# Mutating a nanobody against a phage tail assembly protein

The target is a phage tail assembly protein from Pseudomonadota.

Target sequence: MNLNDNNDPGVIDVTPKPSSAPNNAAGEVTLDTPVQRGSQTITKVVVRKPRSGELRGTSLSALMQMDVIALTMVLPRVTVPTLTKPEIEALEPSDLAQLGAEMVNFLLPSADRIPASQST

Starting nanobody sequence: EVQLLESGGGEVQPGGSLRLSCAASGFTGSFVQMSWYRQAPGKQREWVSVILQAGFTRYAESVKGRFTISRDNAKNTLYLQMSSLRAEDTAVYYCAKFTVDDDELFKYWGQGTLVTVKP

Computed backbone of the complex, before any changes:
């Protein structure tokens, strides 16, 4: 594509991002079906930007395609609070897809990232 | 050999509806996502909507509730159902596709289809 090399495809950034802070750049997901840990209930999970070593055991290709095995392997390494592999495997498919979409978004070049999902 | 061909644009009155199509052909990489963008005269191109694996979708706030993105995997065709059209929706609409092959990301653009909303 040759339309605007210095200016991305015109994603309108209607919400200026505070998430440019290094340690807090994350994709927050509110789970439709919260994770239960005894008396604790986890309703919100942040997917943080993975480092290259956190992708070990799978491929960028599998993660970009939202492969369930790949997501199950990587999400425990990059979720806050940390979700265990059994907890990831027990998620409703819609919740897994939301976490996977945040993962895919972090793997895109910064110019192509989609704004974070809004609850309203 | 690789093509994204948009169609379905045209003139429509305010409040009207159109369905845009984007036929994808010749791709060998694996699907990541497909998107719609639009560019109004004199403005920068802006993102409209995206669809990922498992049918996960997102929309720009300006079109939420009025536009619906969908994909027919068997036909390799992306759709944008537009309803309640307004003058500000006048733009050239572009289809974009990301694929992955051997851990490399590829981005492709279509040529665009013009949507004009006129009184």
């Amino acid at each position: 594509m040759n339309l605007n090399d210095n200016n991305d495809p015109g994603v309108i950034d209607v919400t200026p991002k505070p998430s440019s802070a290094p340690n807090n750049a994350a994709g927050e997901v509110t789970l439709d079906t919260p994770v239960q840990r005894g008396s604790q209930t986890i309703t919100k999970v942040v997917v943080r930007k993975p480092r290259s070593g956190e992708l070990r055991g799978t491929s960028l290709s599998a993660l970009m395609q939202m492969d369930v095995i790949a997501l199950t392997m990587v999400l425990p390494r990059v979720t806050v609070p940390t979700l265990t592999k059994p907890e990831i495997e027990a998620l409703e498919p819609s919740d897994l897809a939301q976490l996977g979409a945040e993962m895919v978004n972090f793997l895109l070049p910064s110019a192509d990232r989609i704004p974070a999902s809004q609850s309203t | 050999e690789v093509q994204l061909l948009e169609s379905g644009g045209g003139e429509v009155q305010p409040g009207g509806s159109l369905r845009l199509s984007c036929a994808a052909s010749g791709f060998t990489g694996s699907f990541v996502q497909m998107s719609w963008y639009r560019q109004a005269p004199g403005k920068q191109r802006e993102w409209v909507s995206v669809i990922l694996q498992a049918g996960f979708t997102r929309y720009a706030e300006s079109v939420k509730g009025r536009f619906t993105i969908s994909r027919d995997n068997a036909k390799n065709t992306l759709y944008l159902q537009m309803s309640s059209l307004r003058a500000e929706d006048t733009a050239v609409y572009y289809c974009a596709k990301f694929t992955v092959d051997d851990d490399e990301l590829f981005k492709y653009w279509g040529q665009g289809t013009l949507v004009t909303v006129k009184p």

All structures and binding changes here are computed predictions, not measurements.

## Alanine 54 to leucine

The binder's Ala54, in CDR2, makes no steady contact with the target. When it becomes leucine, predicted binding improves, and the variant becomes the parent for further mutations.

The pose shifts, and Leu54 lies against target Met66, Val68 and Ala97. The longer side chain probably reaches a hydrophobic patch that alanine cannot.

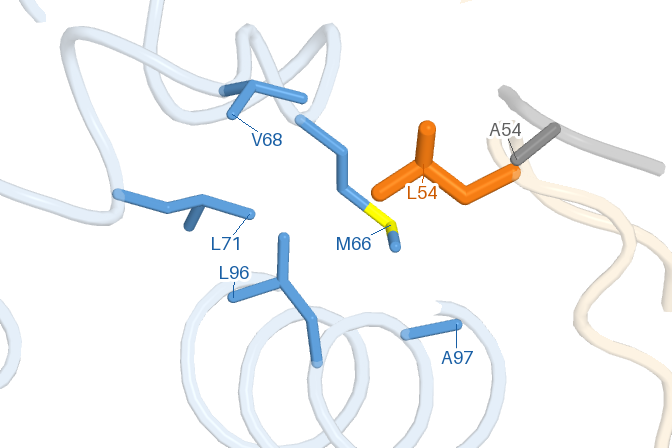
Alanine 54 to leucine near target Met66, Val68 and Ala97, with the old side chain gray, the new one orange and target residues blue. In every panel, a dashed line is a polar contact in that particular model; a bond that most other predictions lack is treated as absent in the text.

## Glutamine 33 to tyrosine, leucine 52 to tryptophan, phenylalanine 56 to valine

Gln33 in CDR1 grazes target Leu108 and Ile114. In CDR2, Leu52 touches target Met66, Ala101 and Val104, and Phe56 touches Ala97, Gln98 and Ala101. Together, the mutations are predicted to improve binding, and all three are carried forward.

In a shifted pose, Tyr33 rests on target Leu108 and Ile114 and hydrogen-bonds to the Asp112 backbone. Trp52 spans target Ala101, Val104, Asn105, Leu108 and Ile114, while Val56 keeps its predecessor's partners. Binder Ser30 and Arg58 gain hydrogen bonds to target Gln65 and Gln98, respectively. The new rings plausibly bury more nonpolar surface, though no single mutation can be credited.

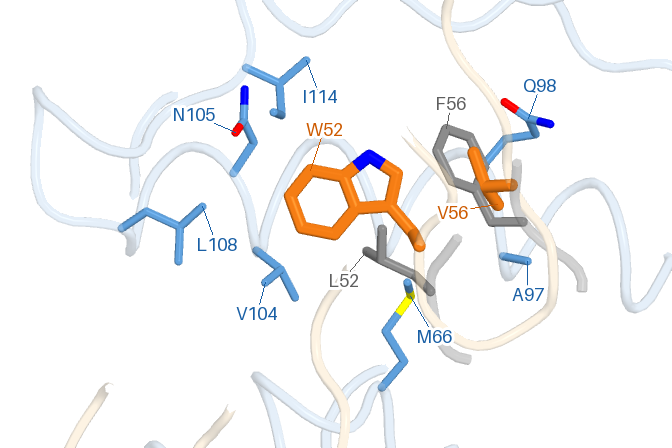
Leucine 52 to tryptophan and phenylalanine 56 to valine, near target Ala97, Val104 and Leu108.

## Tyrosine 33 to lysine, phenylalanine 98 to isoleucine, valine 100 to asparagine, lysine 107 to arginine

Binder Tyr33 and CDR3's Phe98 both contact target Leu108 and Asp112. Also in CDR3, Val100 touches target Ser61 and Met64, and Lys107 forms a salt bridge with Asp112. Modelled against the target, this variant shows a large loss in affinity and is dropped.

Lys33 keeps the backbone hydrogen bond but loses target Ile114, and Ile98 loses Leu108. Asn100 hydrogen-bonds to target Ser61, and Arg107 adds contacts near the target's N terminus. These polar gains apparently cannot replace hydrophobic packing.

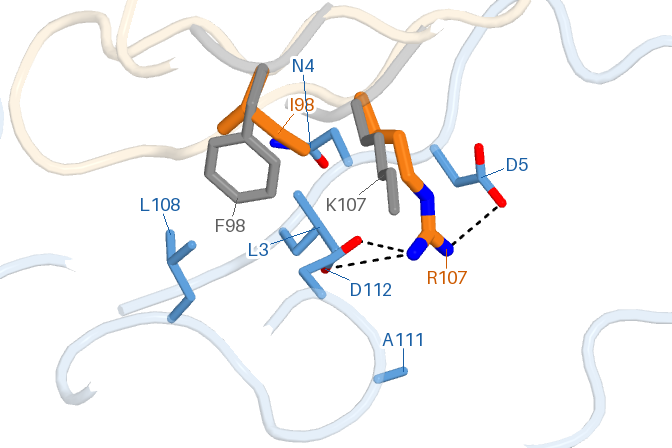
Lysine 107 to arginine and phenylalanine 98 to isoleucine, near target Asp5, Leu108 and Asp112.

## Serine 30 to histidine, tyrosine 33 to lysine, valine 50 to phenylalanine

Ser30 in CDR1 hydrogen-bonds to target Gln65, while Tyr33 and CDR2's Val50 share target Ile114. In this model, the mutations appear to leave the binder much worse at binding, so the parent stands.

His30 and Phe50 keep the old partners, but the pose moves, and both Lys33 and Trp52 lack packing against target Leu108 and Ile114. Losing the tyrosine ring, crowding at position 50, or both may be responsible.

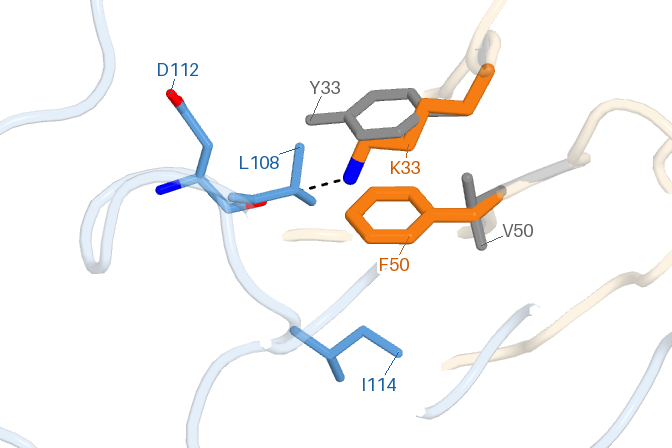
Tyrosine 33 to lysine and valine 50 to phenylalanine, near target Leu108, Asp112 and Ile114.

## Serine 30 to glutamine, serine 35 to tyrosine, tryptophan 52 to valine

Binder Ser30 bonds to target Gln65, Ser35 in CDR1 brushes target Ile114, and Trp52 covers the patch around target Val104. Relative to the parent, the variant is expected to bind far worse and is discarded.

Gln30 only skims target Gln65, and Val52 hardly reaches Met66 and Ala101. In the altered pose, Tyr35 bonds to the target's Asp112 backbone, while Tyr33 loses that bond. Valine is probably too small to replace tryptophan, although the other mutations may contribute.

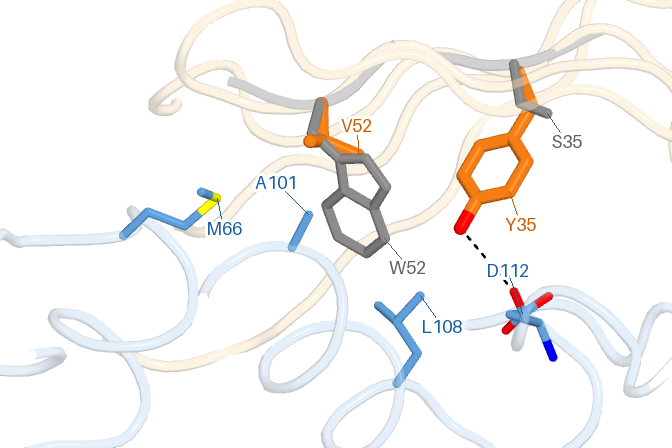
Tryptophan 52 to valine and serine 35 to tyrosine, near target Met66, Ala101 and Asp112.

## Serine 35 to methionine, tryptophan 52 to phenylalanine, aspartate 103 to histidine

Binder Ser35 lies at the edge of target Ile114, which Trp52 contacts, and Asp103 in CDR3 hydrogen-bonds to the target's Ser61 backbone. With these three replaced, predicted binding worsens sharply, and the parent is retained.

Met35 and His103 find no steady partners, and Phe52 misses target Asn105 and Leu108. The pose shifts, costing Tyr33 its hydrogen bond and its contact with target Ile114. Several losses probably add up, and a smaller ring at 52 may not suffice.

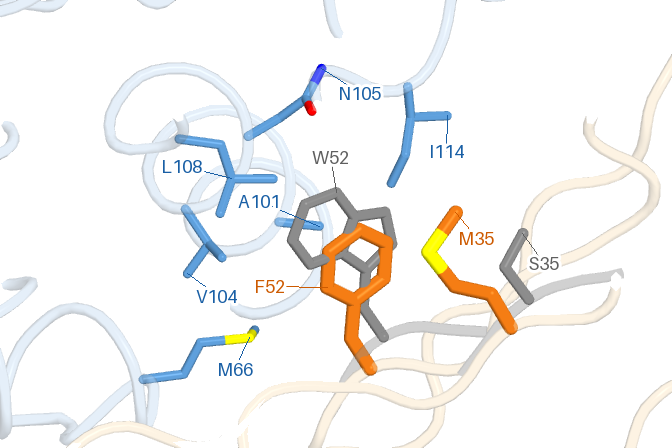
Tryptophan 52 to phenylalanine and serine 35 to methionine, near target Asn105, Leu108 and Ile114.

## Serine 35 to valine, leucine 54 to aspartate, tyrosine 59 to arginine

Binder Ser35 grazes target Ile114, Leu54 meets target Met66 and Ala97, and CDR2's Tyr59 touches target Thr120. The mutations are predicted to impair binding severely and are not kept.

The pose moves, Val35 remains peripheral, and Arg59 has no steady contact. Asp54 keeps leucine's partners, so one likely cost is stripping water from a charge placed against nonpolar side chains.

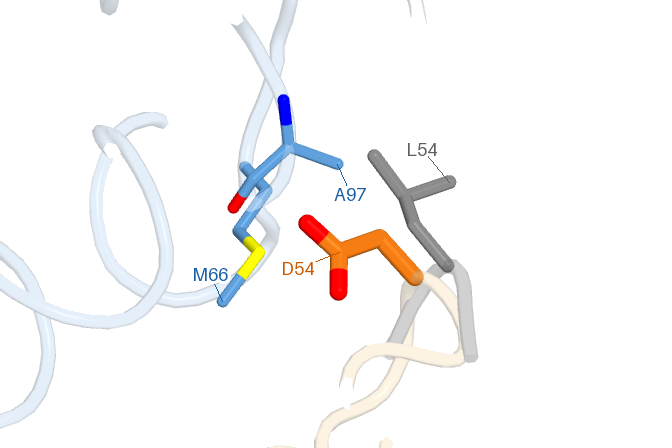
Leucine 54 to aspartate, near target Met66 and Ala97.

## Phenylalanine 31 to isoleucine, serine 35 to proline, glutamine 53 to asparagine, phenylalanine 98 to methionine

In CDR1, Phe31 and Ser35 lightly touch target Met64 and Ile114, respectively. CDR2's Gln53 lies against target Gln65 and Met66, and Phe98 against Leu108 and Asp112. Modelled against the target, this variant gains affinity and becomes the parent.

Asn53 hydrogen-bonds to the target's Gln65 backbone. Ile31 and Met98 keep the old partners, and Pro35 has no steady contact. The new bond or a change in loop shape might help, but the contacts do not clearly explain the gain.

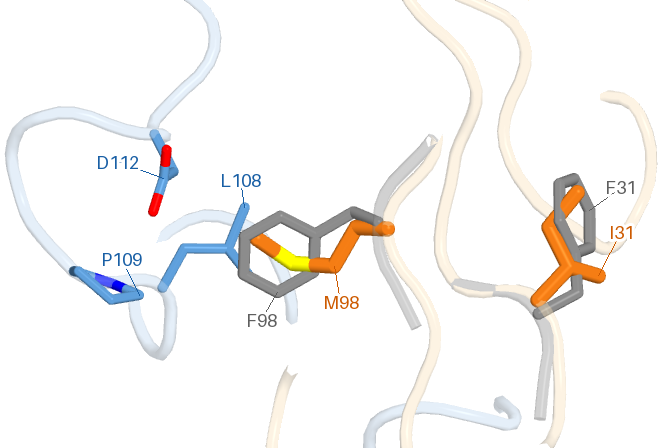
Phenylalanine 98 to methionine and phenylalanine 31 to isoleucine, with target Leu108, Pro109 and Asp112.

## Tryptophan 52 to glutamate, asparagine 53 to valine, valine 56 to phenylalanine

Binder Trp52 now touches target Met66 as well as its earlier patch. Asn53 bonds to target Gln65, and Val56 meets Ala97, Gln98 and Ala101. In this model, the mutations appear to leave the binder far worse at binding, and they are dropped.

No reliable pose emerges, so new contacts are unknown. A charge facing tryptophan's largely hydrophobic patch is a plausible cause.

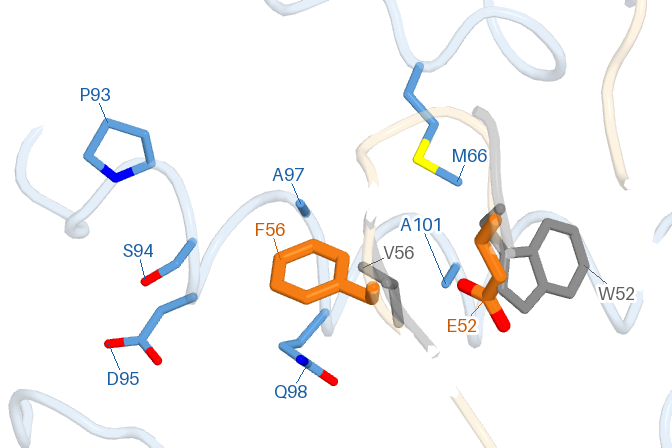
Tryptophan 52 to glutamate and valine 56 to phenylalanine, laid onto the parent's pose near target Met66, Gln98 and Ala101.

## Lysine 107 to asparagine

Binder Lys107 lies against target Asp112 and forms a salt bridge with it. Relative to the parent, the asparagine variant is expected to bind about the same, and lysine stays.

Asn107 hydrogen-bonds to the same aspartate, suggesting that a neutral polar partner serves about as well as a charged one.

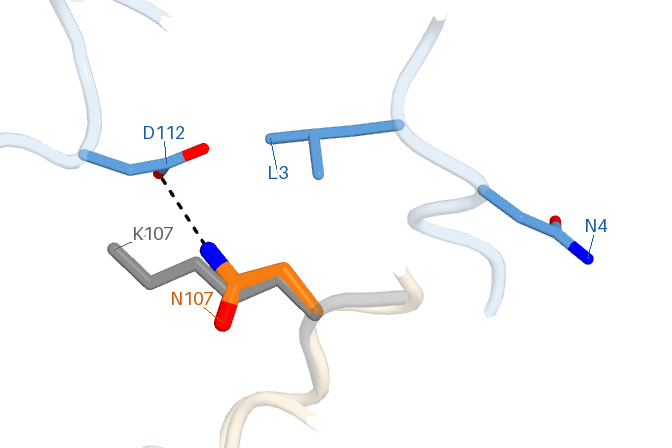
Lysine 107 to asparagine, near target Leu3, Asn4 and Asp112.

## Valine 50 to leucine, asparagine 53 to tyrosine, arginine 58 to histidine, lysine 107 to tyrosine

Binder Val50, Asn53 and Lys107 contact target Ile114, Gln65 and Asp112, respectively, while Arg58 in CDR2 engages target Gln98 and Glu102. With all four mutated, predicted binding worsens greatly, and the parent stands.

The variant cannot be placed with confidence. Removing the salt-bridging side chains while adding bulk elsewhere may be the reason.

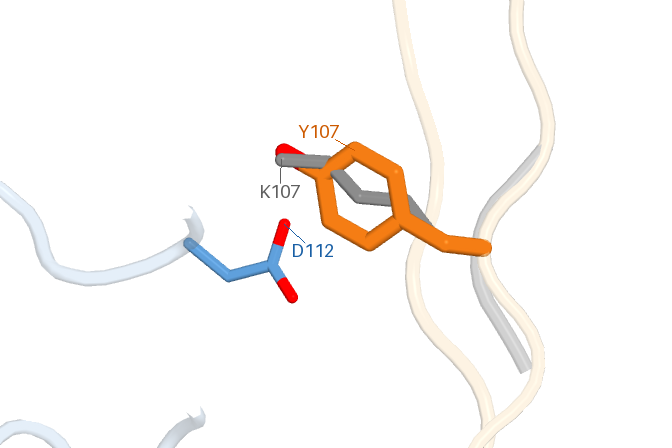
Lysine 107 to tyrosine, laid onto the parent's pose near target Asp112.

## Tryptophan 52 to aspartate

Binder Trp52 covers target Met66, Ala101, Val104, Asn105, Leu108 and Ile114. Changing it to aspartate is predicted to impair binding severely, so tryptophan stays.

This mutation alone leaves no dependable pose. A short, charged side chain probably both uncovers the hydrophobic surface and resists burial against it.

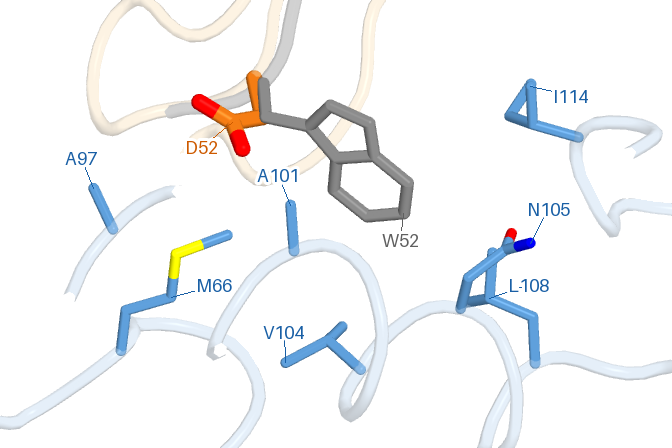
Tryptophan 52 to aspartate, laid onto the parent's pose near target Met66, Val104 and Leu108.

## Arginine 58 to tyrosine

Binder Arg58 hydrogen-bonds to target Gln98 and forms a salt bridge with Glu102. Modelled against the target, the tyrosine variant loses affinity and is not kept.

Tyr58 hydrogen-bonds to target Glu102 but not Gln98, and binder Lys107 loses its packing against target Asp112. A neutral hydroxyl seems only a partial substitute for arginine's charge and reach.

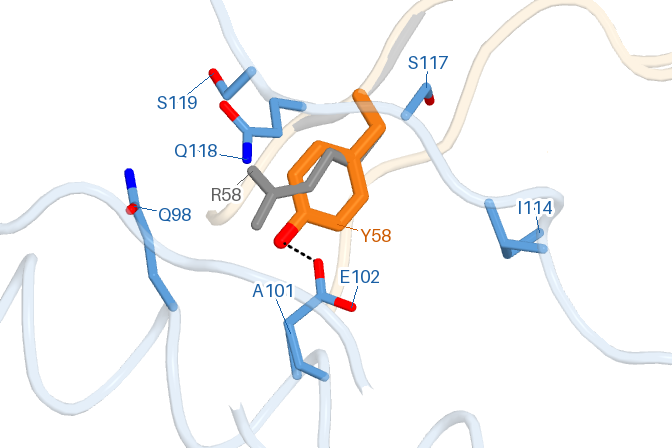
Arginine 58 to tyrosine, near target Gln98 and Glu102.

## Tyrosine 33 to glycine, proline 35 to serine, tryptophan 52 to leucine, leucine 54 to glycine

Binder Tyr33, Trp52 and Leu54 together cover the target from Met66 and Ala97 across to Leu108 and Ile114, while Pro35 has no steady partner. In this model, the mutations appear to leave the binder much worse at binding, and the parent remains.

No trustworthy pose is found. Ser35 and Leu52 both occur in the starting design, so suspicion falls on the glycines or on the combined loss of hydrophobic bulk.

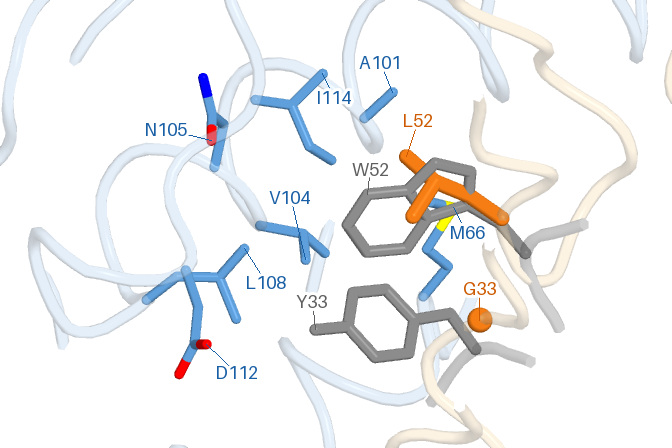
Tryptophan 52 to leucine and tyrosine 33 to glycine, with target Val104, Leu108 and Ile114.

## Isoleucine 31 to tryptophan, arginine 58 to leucine, aspartate 103 to lysine, leucine 105 to tryptophan

CDR3's Leu105 rests on target Met64, which binder Ile31 only grazes. Arg58 bonds to target Gln98 and Glu102, and Asp103 to Ser61. Relative to the parent, the variant is expected to bind far worse and is discarded.

Its pose is too uncertain to assign contacts. The tryptophans may crowd target Met64 while the other mutations remove polar anchors.

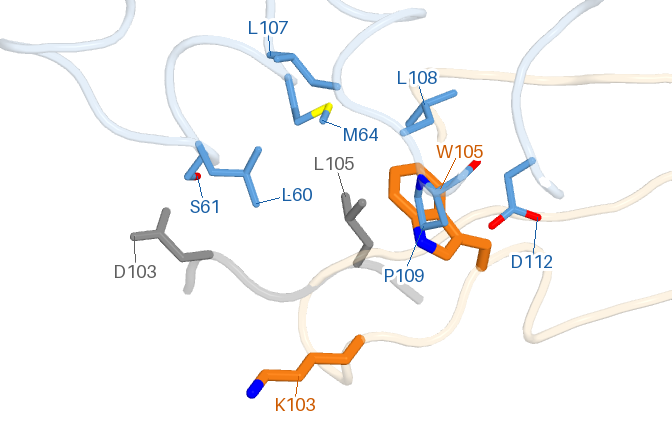
Leucine 105 to tryptophan and aspartate 103 to lysine, laid onto the parent's pose near target Leu60, Ser61 and Met64.

## Asparagine 53 to valine

Binder Asn53 hydrogen-bonds to the target's Gln65 backbone. When it becomes valine, predicted binding roughly holds, and the parent is retained.

Val53 lies against target Gln65 and Met66, so packing apparently compensates for the bond. This suggests that the earlier variant containing Val53 suffers mainly from its other mutations.

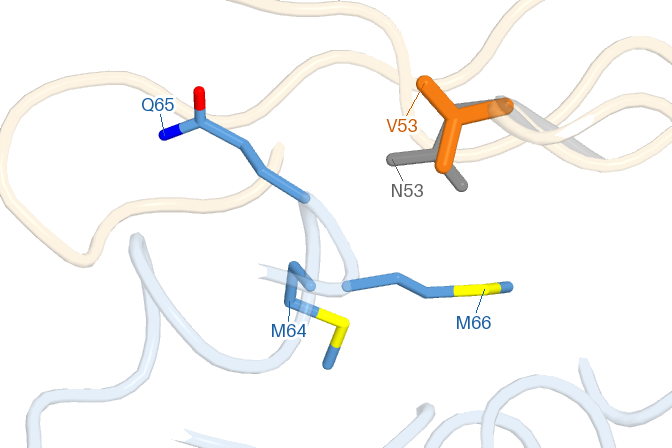
Asparagine 53 to valine, near target Met64, Gln65 and Met66.

## What this target wants from a binder

The best design carries Ile31, Tyr33, Pro35, Trp52, Asn53, Leu54, Val56 and Met98. Its interface is confidently modelled, and it is predicted to bind far better than the starting nanobody.

Final sequence: EVQLLESGGGEVQPGGSLRLSCAASGFTGSIVYMPWYRQAPGKQREWVSVIWNLGVTRYAESVKGRFTISRDNAKNTLYLQMSSLRAEDTAVYYCAKMTVDDDELFKYWGQGTLVTVKP

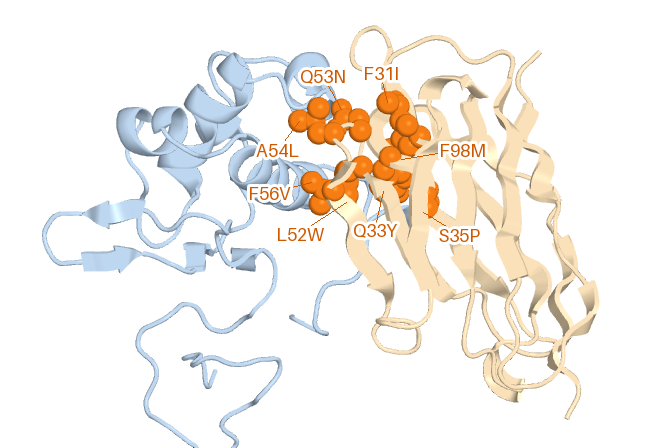
The final complex, with the target pale blue, the binder pale orange and side chains that differ from the start as orange spheres.

The predictions favor broad hydrophobic coverage: tryptophan at binder position 52 across the patch around target Val104, tyrosine at 33 against target Leu108 and Ile114, and leucine at 54 against target Met66 and Ala97. Single mutations support the choices at 52 and 54, whereas the case for 33 rests on combinations. Nonpolar binder residues at 32, 47, 50, 56, 98, 100 and 105 complete the packing.

Among polar contacts, the predictions favor arginine at 58, facing target Gln98 and Glu102. Binder Ser30 and Asp103 supply hydrogen bonds, though neither is tested alone. Position 53 accepts asparagine or valine, and 107 accepts lysine or asparagine.

Above all, the predictions disfavor an acidic residue at 52. Less certainly, they argue against other smaller side chains there, lysine or glycine at 33, and aspartate or glycine at 54.